Mutating a minibinder against a HotDog ACOT-type protein

The target was a HotDog ACOT-type domain-containing protein from Victivallales.

Target sequence: MSQSPEQLPFFLGSRLVKELDLGVGGNLYGGRMLDFTAEQAAIHAARCTGESHPVGYRFSEFYLTRPVKAGEILDFYAGKPEFGRSSVTFSIEARVGGERALRGECTFVAIGPDGRKKALKERKP

Starting minibinder sequence: GTYRLNIEFLDPFTFQVSFTKVFKVVEELFKDPDADATFTIRVFRRDGHIWAKVTNDKGNSILKRID

Predicted structure:
């Protein structure tokens, strides 16, 4: 039963969960989980678009689906990126030992020096 | 329970804040840790500060400064 539901195709990176990351109940604090996820997503968005600092705009339908303990390793995966003129959107998930702990969808946008949306430099799947 | 989150950063400046600060506002609306819950979160800039407005699926909401 090792990999149901099916893992997203693009490995992004991993994070070791430490005691410092835990909330009151002894599980990985949800805010820390989201920080880890946003970091992996931002790095991926930068690599897909050639933008040095793409901006997180929307994080949709994020589900935190199991508790995570200190000593566990989160592995992050993304789905196929979809590109707009100034944006990239992709599914993201985190897994512990093949079991999904988080899933959702992210949209990042390219922002120019004037603070306005700008066209993407690249669109690398 | 299972938590469903929908988060928007309404201008570019607001993405720089930690999700830990955002999630602390979500926690103020927890009612039953064993129940499923849905939260809609809007992060925005107002009067030189960053704010989060969090609304749960029961219609309760909270507005907090997070910077």
């Amino acid at each position: 039963m090792s990999q149901s539901p099916e893992q997203l195709p693009f490995f992004l990176g991993s994070r070791l969960v430490k005691e410092l990351d835990l909330g009151v109940g002894g599980n990985l604090y949800g805010g820390r989980m989201l920080d880890f996820t946003a970091e992996q997503a931002a790095i991926h968005a930068a690599r897909c678009t050639g933008e040095s600092h793409p901006v997180g705009y929307r994080f949709s339908e994020f589900y935190l689906t199991r508790p995570v303990k200190a000593g566990e390793i989160l592995d992050f995966y993304a789905g196929k990126p979809e590109f707009g003129r100034s944006s990239v959107t992709f599914s993201i998930e985190a897994r512990v030992g093949g079991e999904r702990a988080l899933r959702g969808e992210c949209t990042f946008v390219a922002i120019g020096p004037d603070g306005r949306k700008k066209a993407l430099k690249e669109r690398k799947p | 329970g299972t938590y469903r989150l929908n988060i928007e950063f309404l201008d570019p400046f607001t993405f720089q804040v930690s999700f830990t600060k955002v999630f602390k506002v979500v926690e103020e609306l927890f009612k039953d840790p064993d129940a499923d819950a849905t939260f809609t979160i809007r992060v925005f800039r107002r009067d030189g500060h960053i704010w989060a407005k969090v609304t749960n699926d029961k219609g309760n909401s909270i507005l907090k400064r997070i910077d």

Every structure here was a computer model of target and binder together, and every binding outcome was predicted from those models rather than measured.

The first step put R4A and F23A into the binder, and computed binding went far down. In the binder's first strand, R4 had formed a salt bridge with target E61, which alanine could not. In its second helix, F23 had covered target Y29, G30, G31 and L34, whereas alanine only grazed Y29 and G31. Either loss could have mattered, and the starting design remained the parent sequence, the one on which further mutations were made.

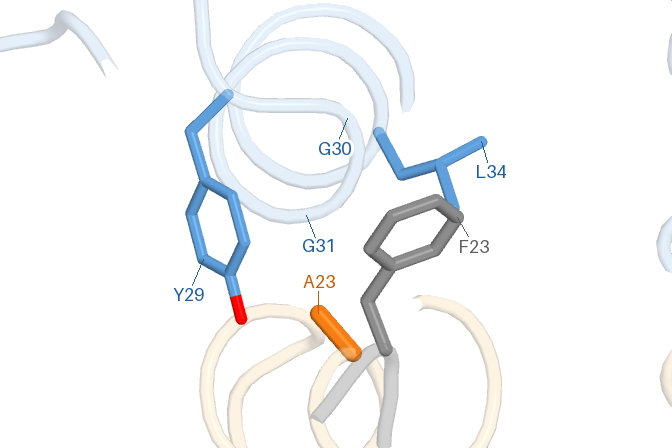
F23A is shown beside target Y29, G30, G31 and L34, with the old side chain gray, the new one orange and the target's residues blue. Throughout, dashed lines are the polar contacts of just the one model drawn; the text counts only contacts that most of the models share.

Next came T20V with K31D, and the design ranked better. In the binder's second helix, T20 had touched target Y29 and hydrogen-bonded to target D35. Valine gave up that bond but lay against target Y29, G31 and R32. Binder position 31, in a loop, had no lasting contact before or after. Neither mutation could be credited alone, and both entered the parent sequence.

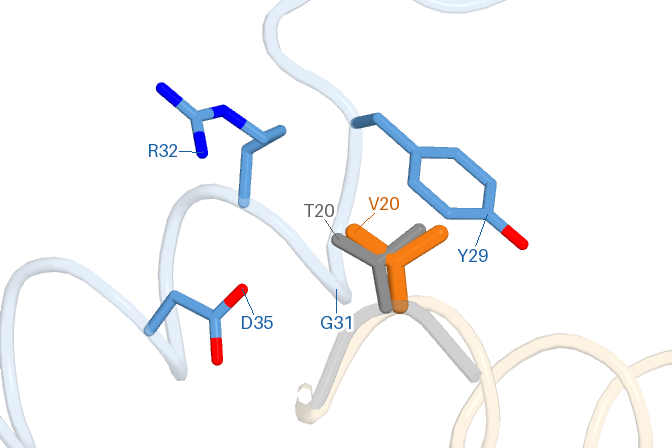
T20V is shown with target Y29, G31, R32 and D35.

Step three combined L5G and I7F in the first strand, for a large predicted loss. Both positions kept their backbone hydrogen bonds, but glycine had no side chain to rest on target L34. The new phenylalanine reached L34 instead, while binder R4 lost its salt bridge. Glycine may have loosened the strand, or the ring may have fitted poorly. The pair was dropped.

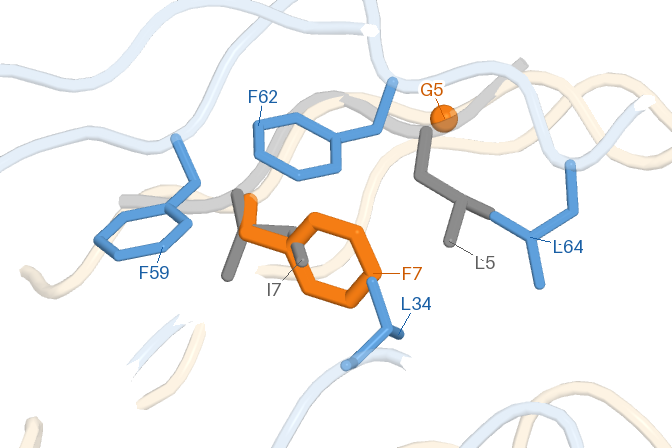
L5G and I7F appear beside target L34, F59, F62 and L64.

With F23W and V43L, computed binding went up. Tryptophan lay over the same target residues as phenylalanine had, Y29, G30, G31 and L34, and binder Y3 gained a backbone hydrogen bond to target L64. Glycines leave the backbone exposed, so a broader ring plausibly covered this patch better. Binder position 43, in the second strand, made no steady contact but could have acted through the fold. Both mutations were carried forward.

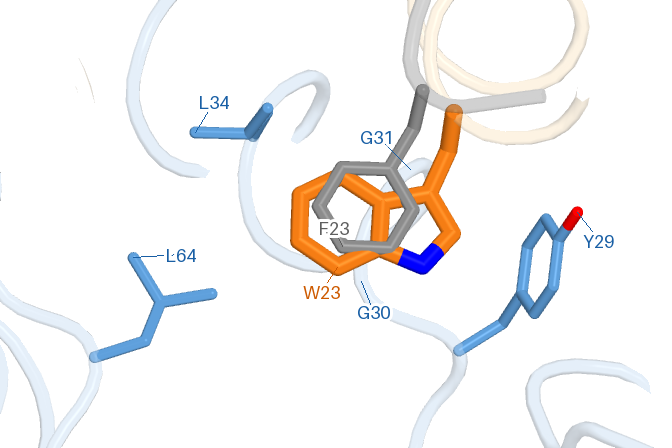
F23W is shown among target Y29, G30, G31, L34 and L64.

The fifth step, I7L with E8V, ranked far lower than the parent sequence. Leucine kept isoleucine's backbone bond and side-chain contact with target F59. Next door in the binder's strand, E8 had only brushed target Y57, and valine only brushed Y57 and R58. These small differences did not explain so large a drop.

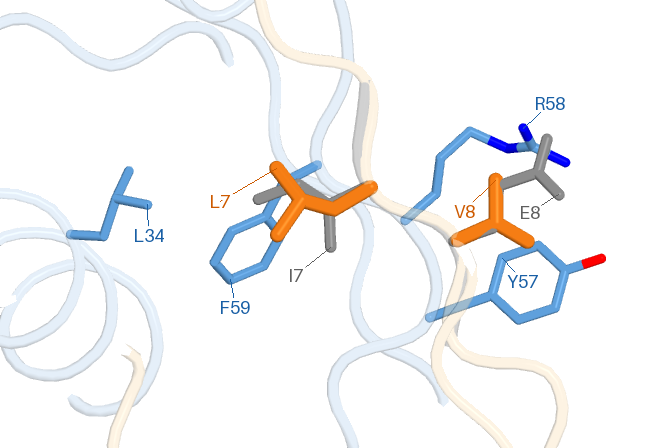
I7L and E8V appear with target L34, Y57, R58 and F59.

I7Y and K24F together made a poorer predicted binder. Tyrosine kept the contacts with target F59 and added target L34, while phenylalanine in the second helix settled against target Y29, which lysine had hardly reached. Added contact therefore did not mean a better rank. Perhaps the bulky rings were awkward to accommodate, and neither was kept.

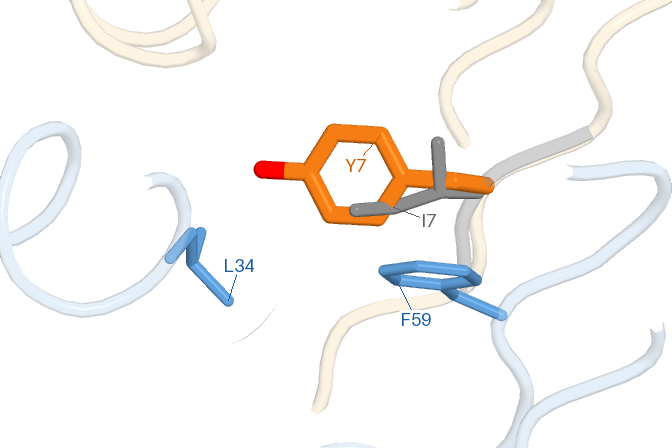
I7Y is shown next to target L34 and F59.

Step seven placed F19N and E27L in the second helix, and the design ranked far worse. Binder F19 had rested on target G31, L34 and D35, and binder E27 had hydrogen-bonded to target Y29. The variant could not be placed reliably on the target, so its contacts were unknown. Trading an interface ring for a small polar amide was a plausible cause, though leucine also could not make glutamate's hydrogen bond.

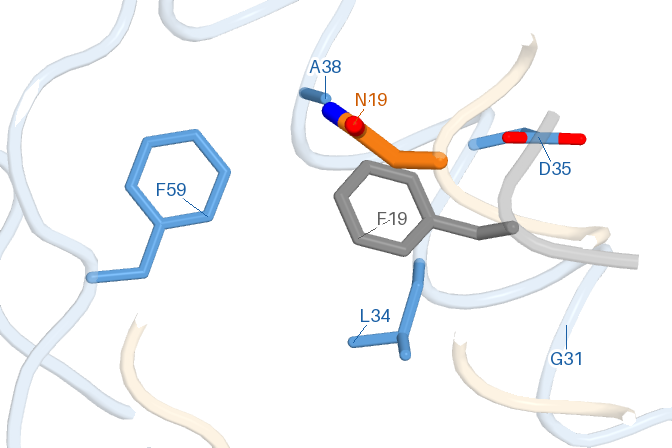
F19N is laid onto the earlier design's pose, beside target G31, L34, D35, A38 and F59.

T2M with W23T also brought a large predicted loss. In the parent sequence, T2 had touched target T65 from a loop, and W23 had covered target Y29, G30, G31 and L34. Again the model gave no trustworthy arrangement. Like the first step, this suggested that binder position 23 needed a large side chain, although a second mutation was present each time.

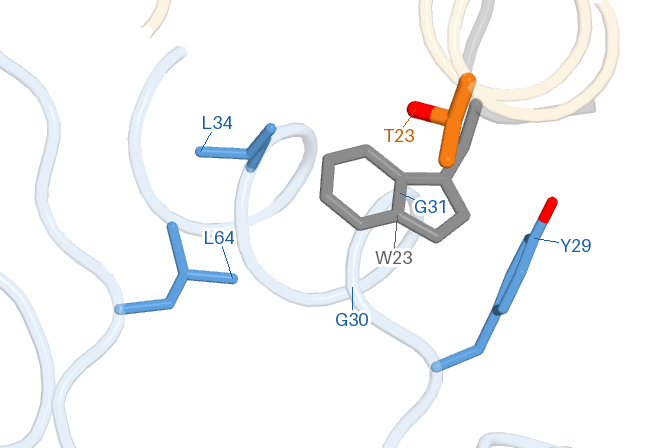
W23T is shown with target Y29, G30, G31, L34 and L64.

The ninth step was T14N alone, and computed binding stayed about level. This position in the binder's first helix had no steady contact with the target as either residue, which probably explained why exchanging small polar side chains mattered little. The parent sequence kept threonine.

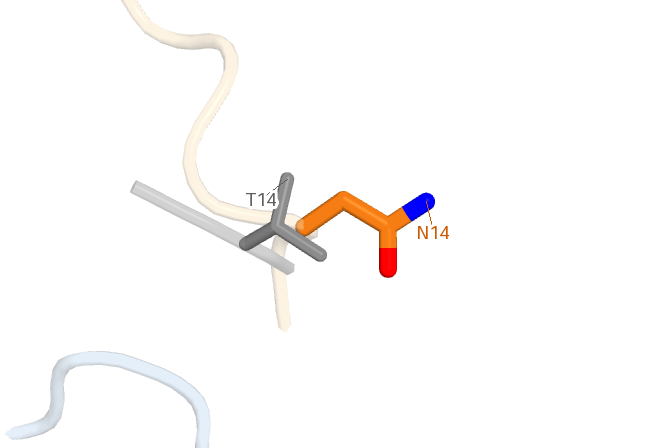
T14N is shown with no target residue near enough to be drawn.

N6D, in the first strand, ranked about the same as the parent sequence. Asparagine had hydrogen-bonded to both the backbone and the side chain of target E61. Aspartate kept the bond to the backbone but set a negative charge near the glutamate. The side-chain bond thus seemed dispensable, but the mutation was not adopted.

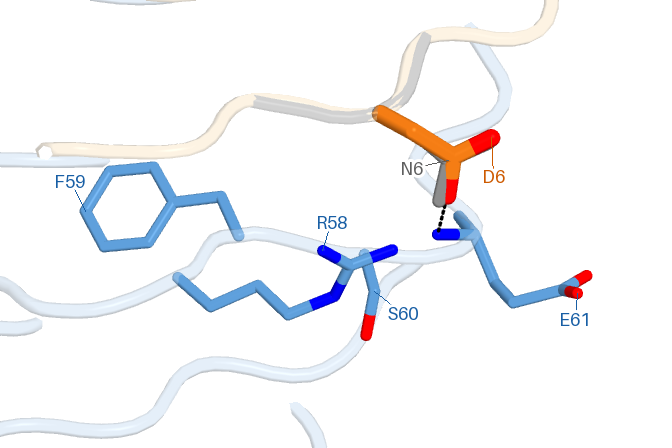
N6D appears alongside target R58, F59, S60 and E61.

Then came L5Y and E27F, and computed binding went down sharply. Binder L5 had leaned on target L34, whereas tyrosine lay against target F62 and L64, with the backbone bonds intact. Phenylalanine at binder position 27 still touched target Y29 but could not hydrogen-bond to it. Either the lost leucine packing or the lost polar bond might have been responsible.

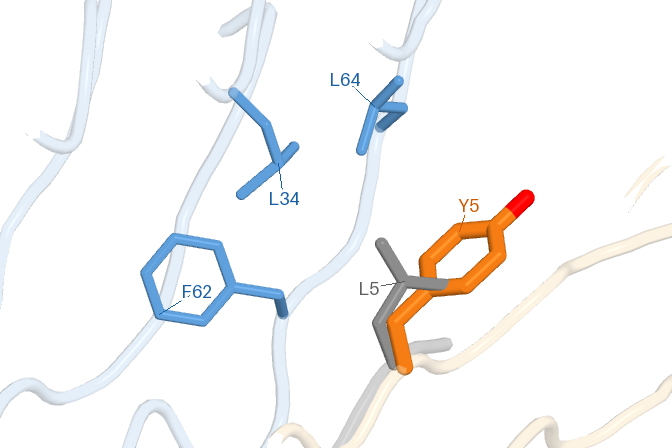
L5Y is shown with target L34, F62 and L64.

Step twelve, the single mutation I7D, gave a far poorer predicted binder. Isoleucine had sat against target F59 while its backbone bonded to that same residue, and with aspartate no dependable complex emerged. Here the loss belonged to one position. The likely reason was the cost of burying a charge beside an aromatic ring, perhaps compounded by aspartate's weak tendency to form strands.

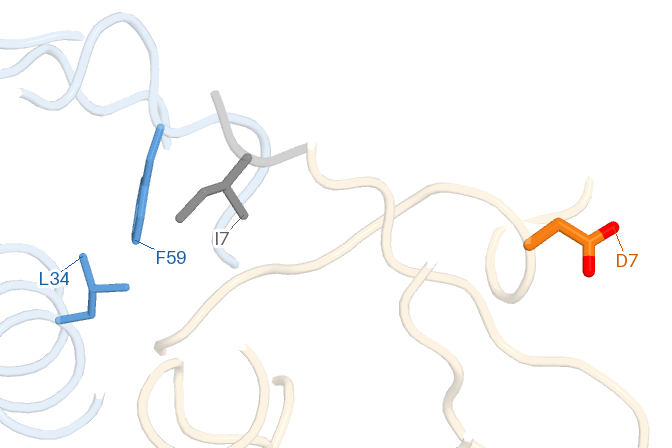
I7D is superimposed on the earlier design's pose, near target L34 and F59.

R4M left the ranking essentially unchanged. Methionine still lay along target E61 and Y63, but lacked arginine's salt bridge to the former and hydrogen bond to the latter. A long side chain apparently sufficed without the charge, so the missing salt bridge alone was unlikely to explain the first step. Arginine stayed in the parent sequence.

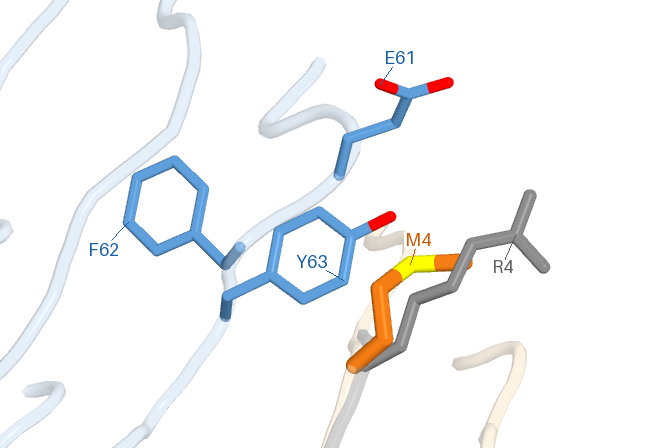
R4M is shown beside target E61, F62 and Y63.

Step fourteen paired Y3F with I7L, with neither a clear predicted gain nor a loss. Both strand positions kept their backbone bonds, to target L64 and F59 respectively, and leucine still touched F59. Since leucine was tolerated here, suspicion for step five shifted toward E8V or that particular combination. The parent sequence was left as it was.

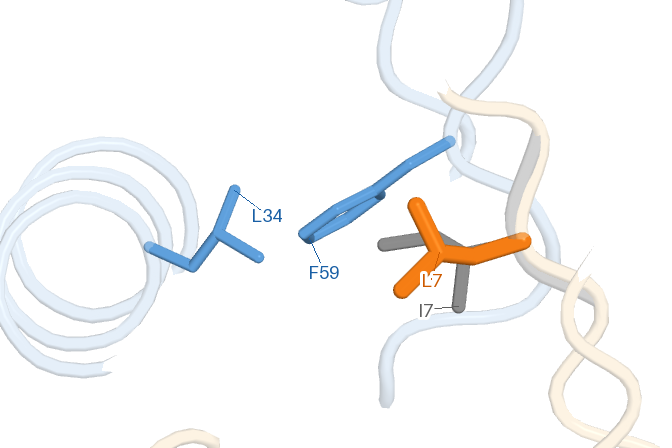
I7L appears next to target L34 and F59.

Y3F was then combined with V20Y, and computed binding again held roughly steady. Binder position 3 kept its backbone bond, which needed no hydroxyl. At binder position 20, valine had touched target Y29 and R32, while tyrosine engaged Y29 through packing and a backbone hydrogen bond. Binder E27 lost its own bond to Y29, so the changes may have offset each other. Neither mutation was retained.

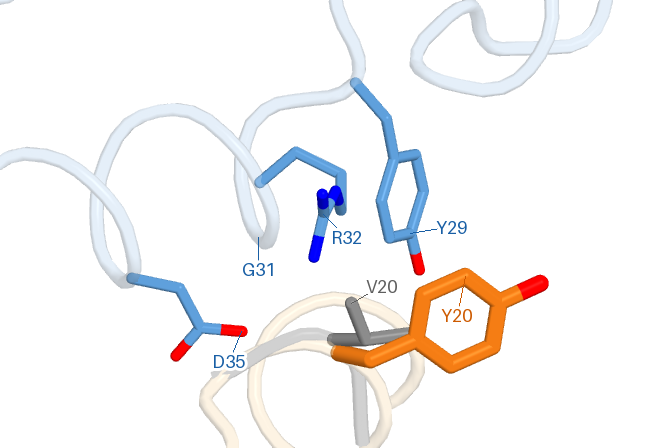
V20Y is shown with target Y29, G31, R32 and D35.

In step sixteen, I7L with F9Y ranked lower. Leucine preserved the contacts with target F59. Further along the binder's first strand, tyrosine lay on target G56, Y57 and F59 and bonded to the backbone of Y57, just as phenylalanine had. The contacts offered no explanation, though the earlier tolerance of leucine hinted that the added hydroxyl was unwelcome.

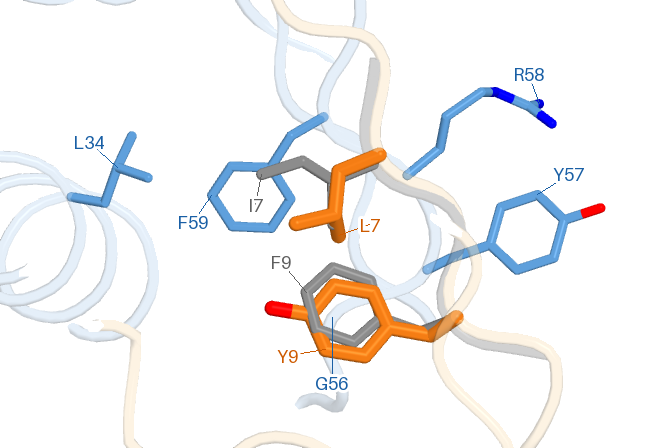
F9Y and I7L appear among target L34, G56, Y57, R58 and F59.

V20T, on its own, produced a predicted gain and joined the parent sequence. It restored the starting residue, which now touched target G31 as well as Y29 and R32, without regaining its bond to target D35. Binder F15 also recovered contact with target V55. Threonine has nearly valine's shape, and its hydroxyl may have suited this partly polar patch. The predicted gain in step two might therefore have come from K31D, or the preference might have shifted after F23W and V43L.

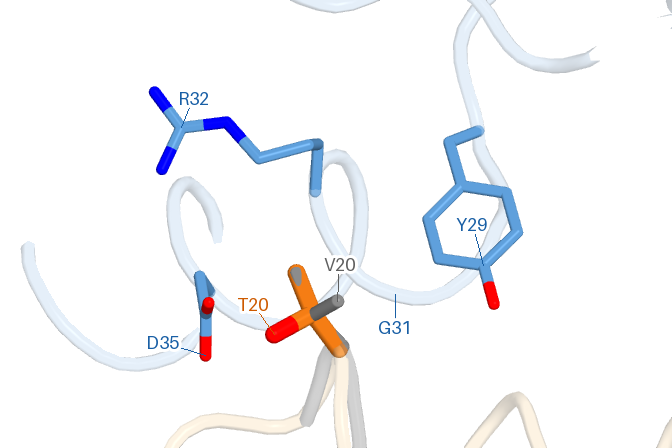
V20T is shown beside target Y29, G31, R32 and D35.

With L5I and F19W, the design ranked far worse. Isoleucine kept the strand's backbone bonds but touched target L64 in place of L34. Tryptophan reached target A38, but gave up target F59 and the backbone hydrogen bond to target D35. Binder F15 also lost its hold on target V55, G56 and F108. The larger ring may have displaced that neighbor, though I5I could have contributed, and both mutations were discarded.

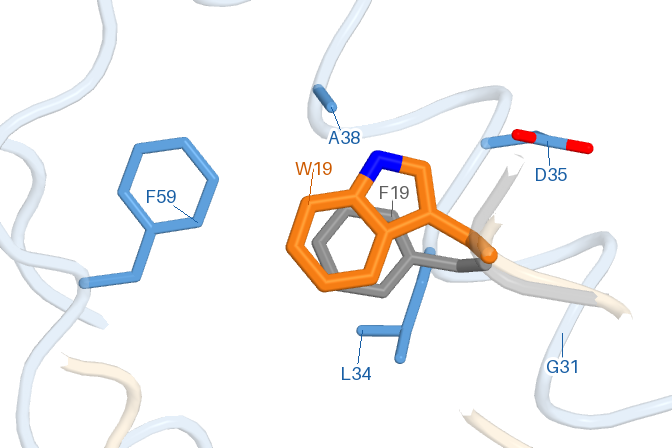
F19W appears with target G31, L34, D35, A38 and F59.

The best design was the one from step seventeen. It differed from the start by F23W, K31D and V43L, ranked far higher, and had a confidently modeled interface.

Final sequence: GTYRLNIEFLDPFTFQVSFTKVWKVVEELFDDPDADATFTIRLFRRDGHIWAKVTNDKGNSILKRID

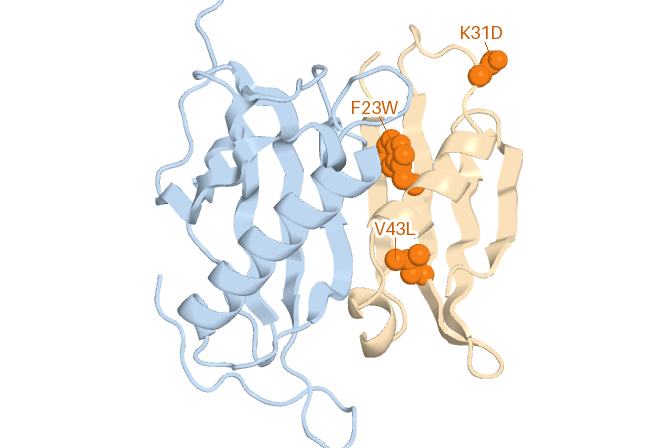
The whole final complex is shown with the target pale blue, the binder pale orange, and the side chains changed by F23W, K31D and V43L as orange spheres.

So what did this target want from a binder? The predictions favored a strand in which binder positions 3, 5, 7 and 9 paired backbone to backbone with target L64, F62, E61, F59 and Y57. Along it they favored leucine at 5 against target L34, isoleucine or possibly leucine at 7 against target F59, and phenylalanine at 9. Binder positions 3, 4 and 6 tolerated phenylalanine, methionine and aspartate, respectively.

From the binder's helices, the predictions favored aromatic side chains: F15 against target V55, G56 and F108, F19 against target L34 and F59, and W23 over target Y29, G30, G31 and L34. Threonine ranked above valine at binder position 20, and the best model kept hydrogen bonds from binder S18 to target D35 and from binder E27 to target Y29.

The clearest thing to avoid in the binder was aspartate at 7. On the less certain evidence of paired mutations, the predictions also disfavored replacing L5 or F19, shrinking position 23, and placing a ring at 7, valine at 8 or tyrosine at 9. Overall, they favored well-fitted hydrophobic side chains around target L34 and F59, beside a broad ring over the target's glycines.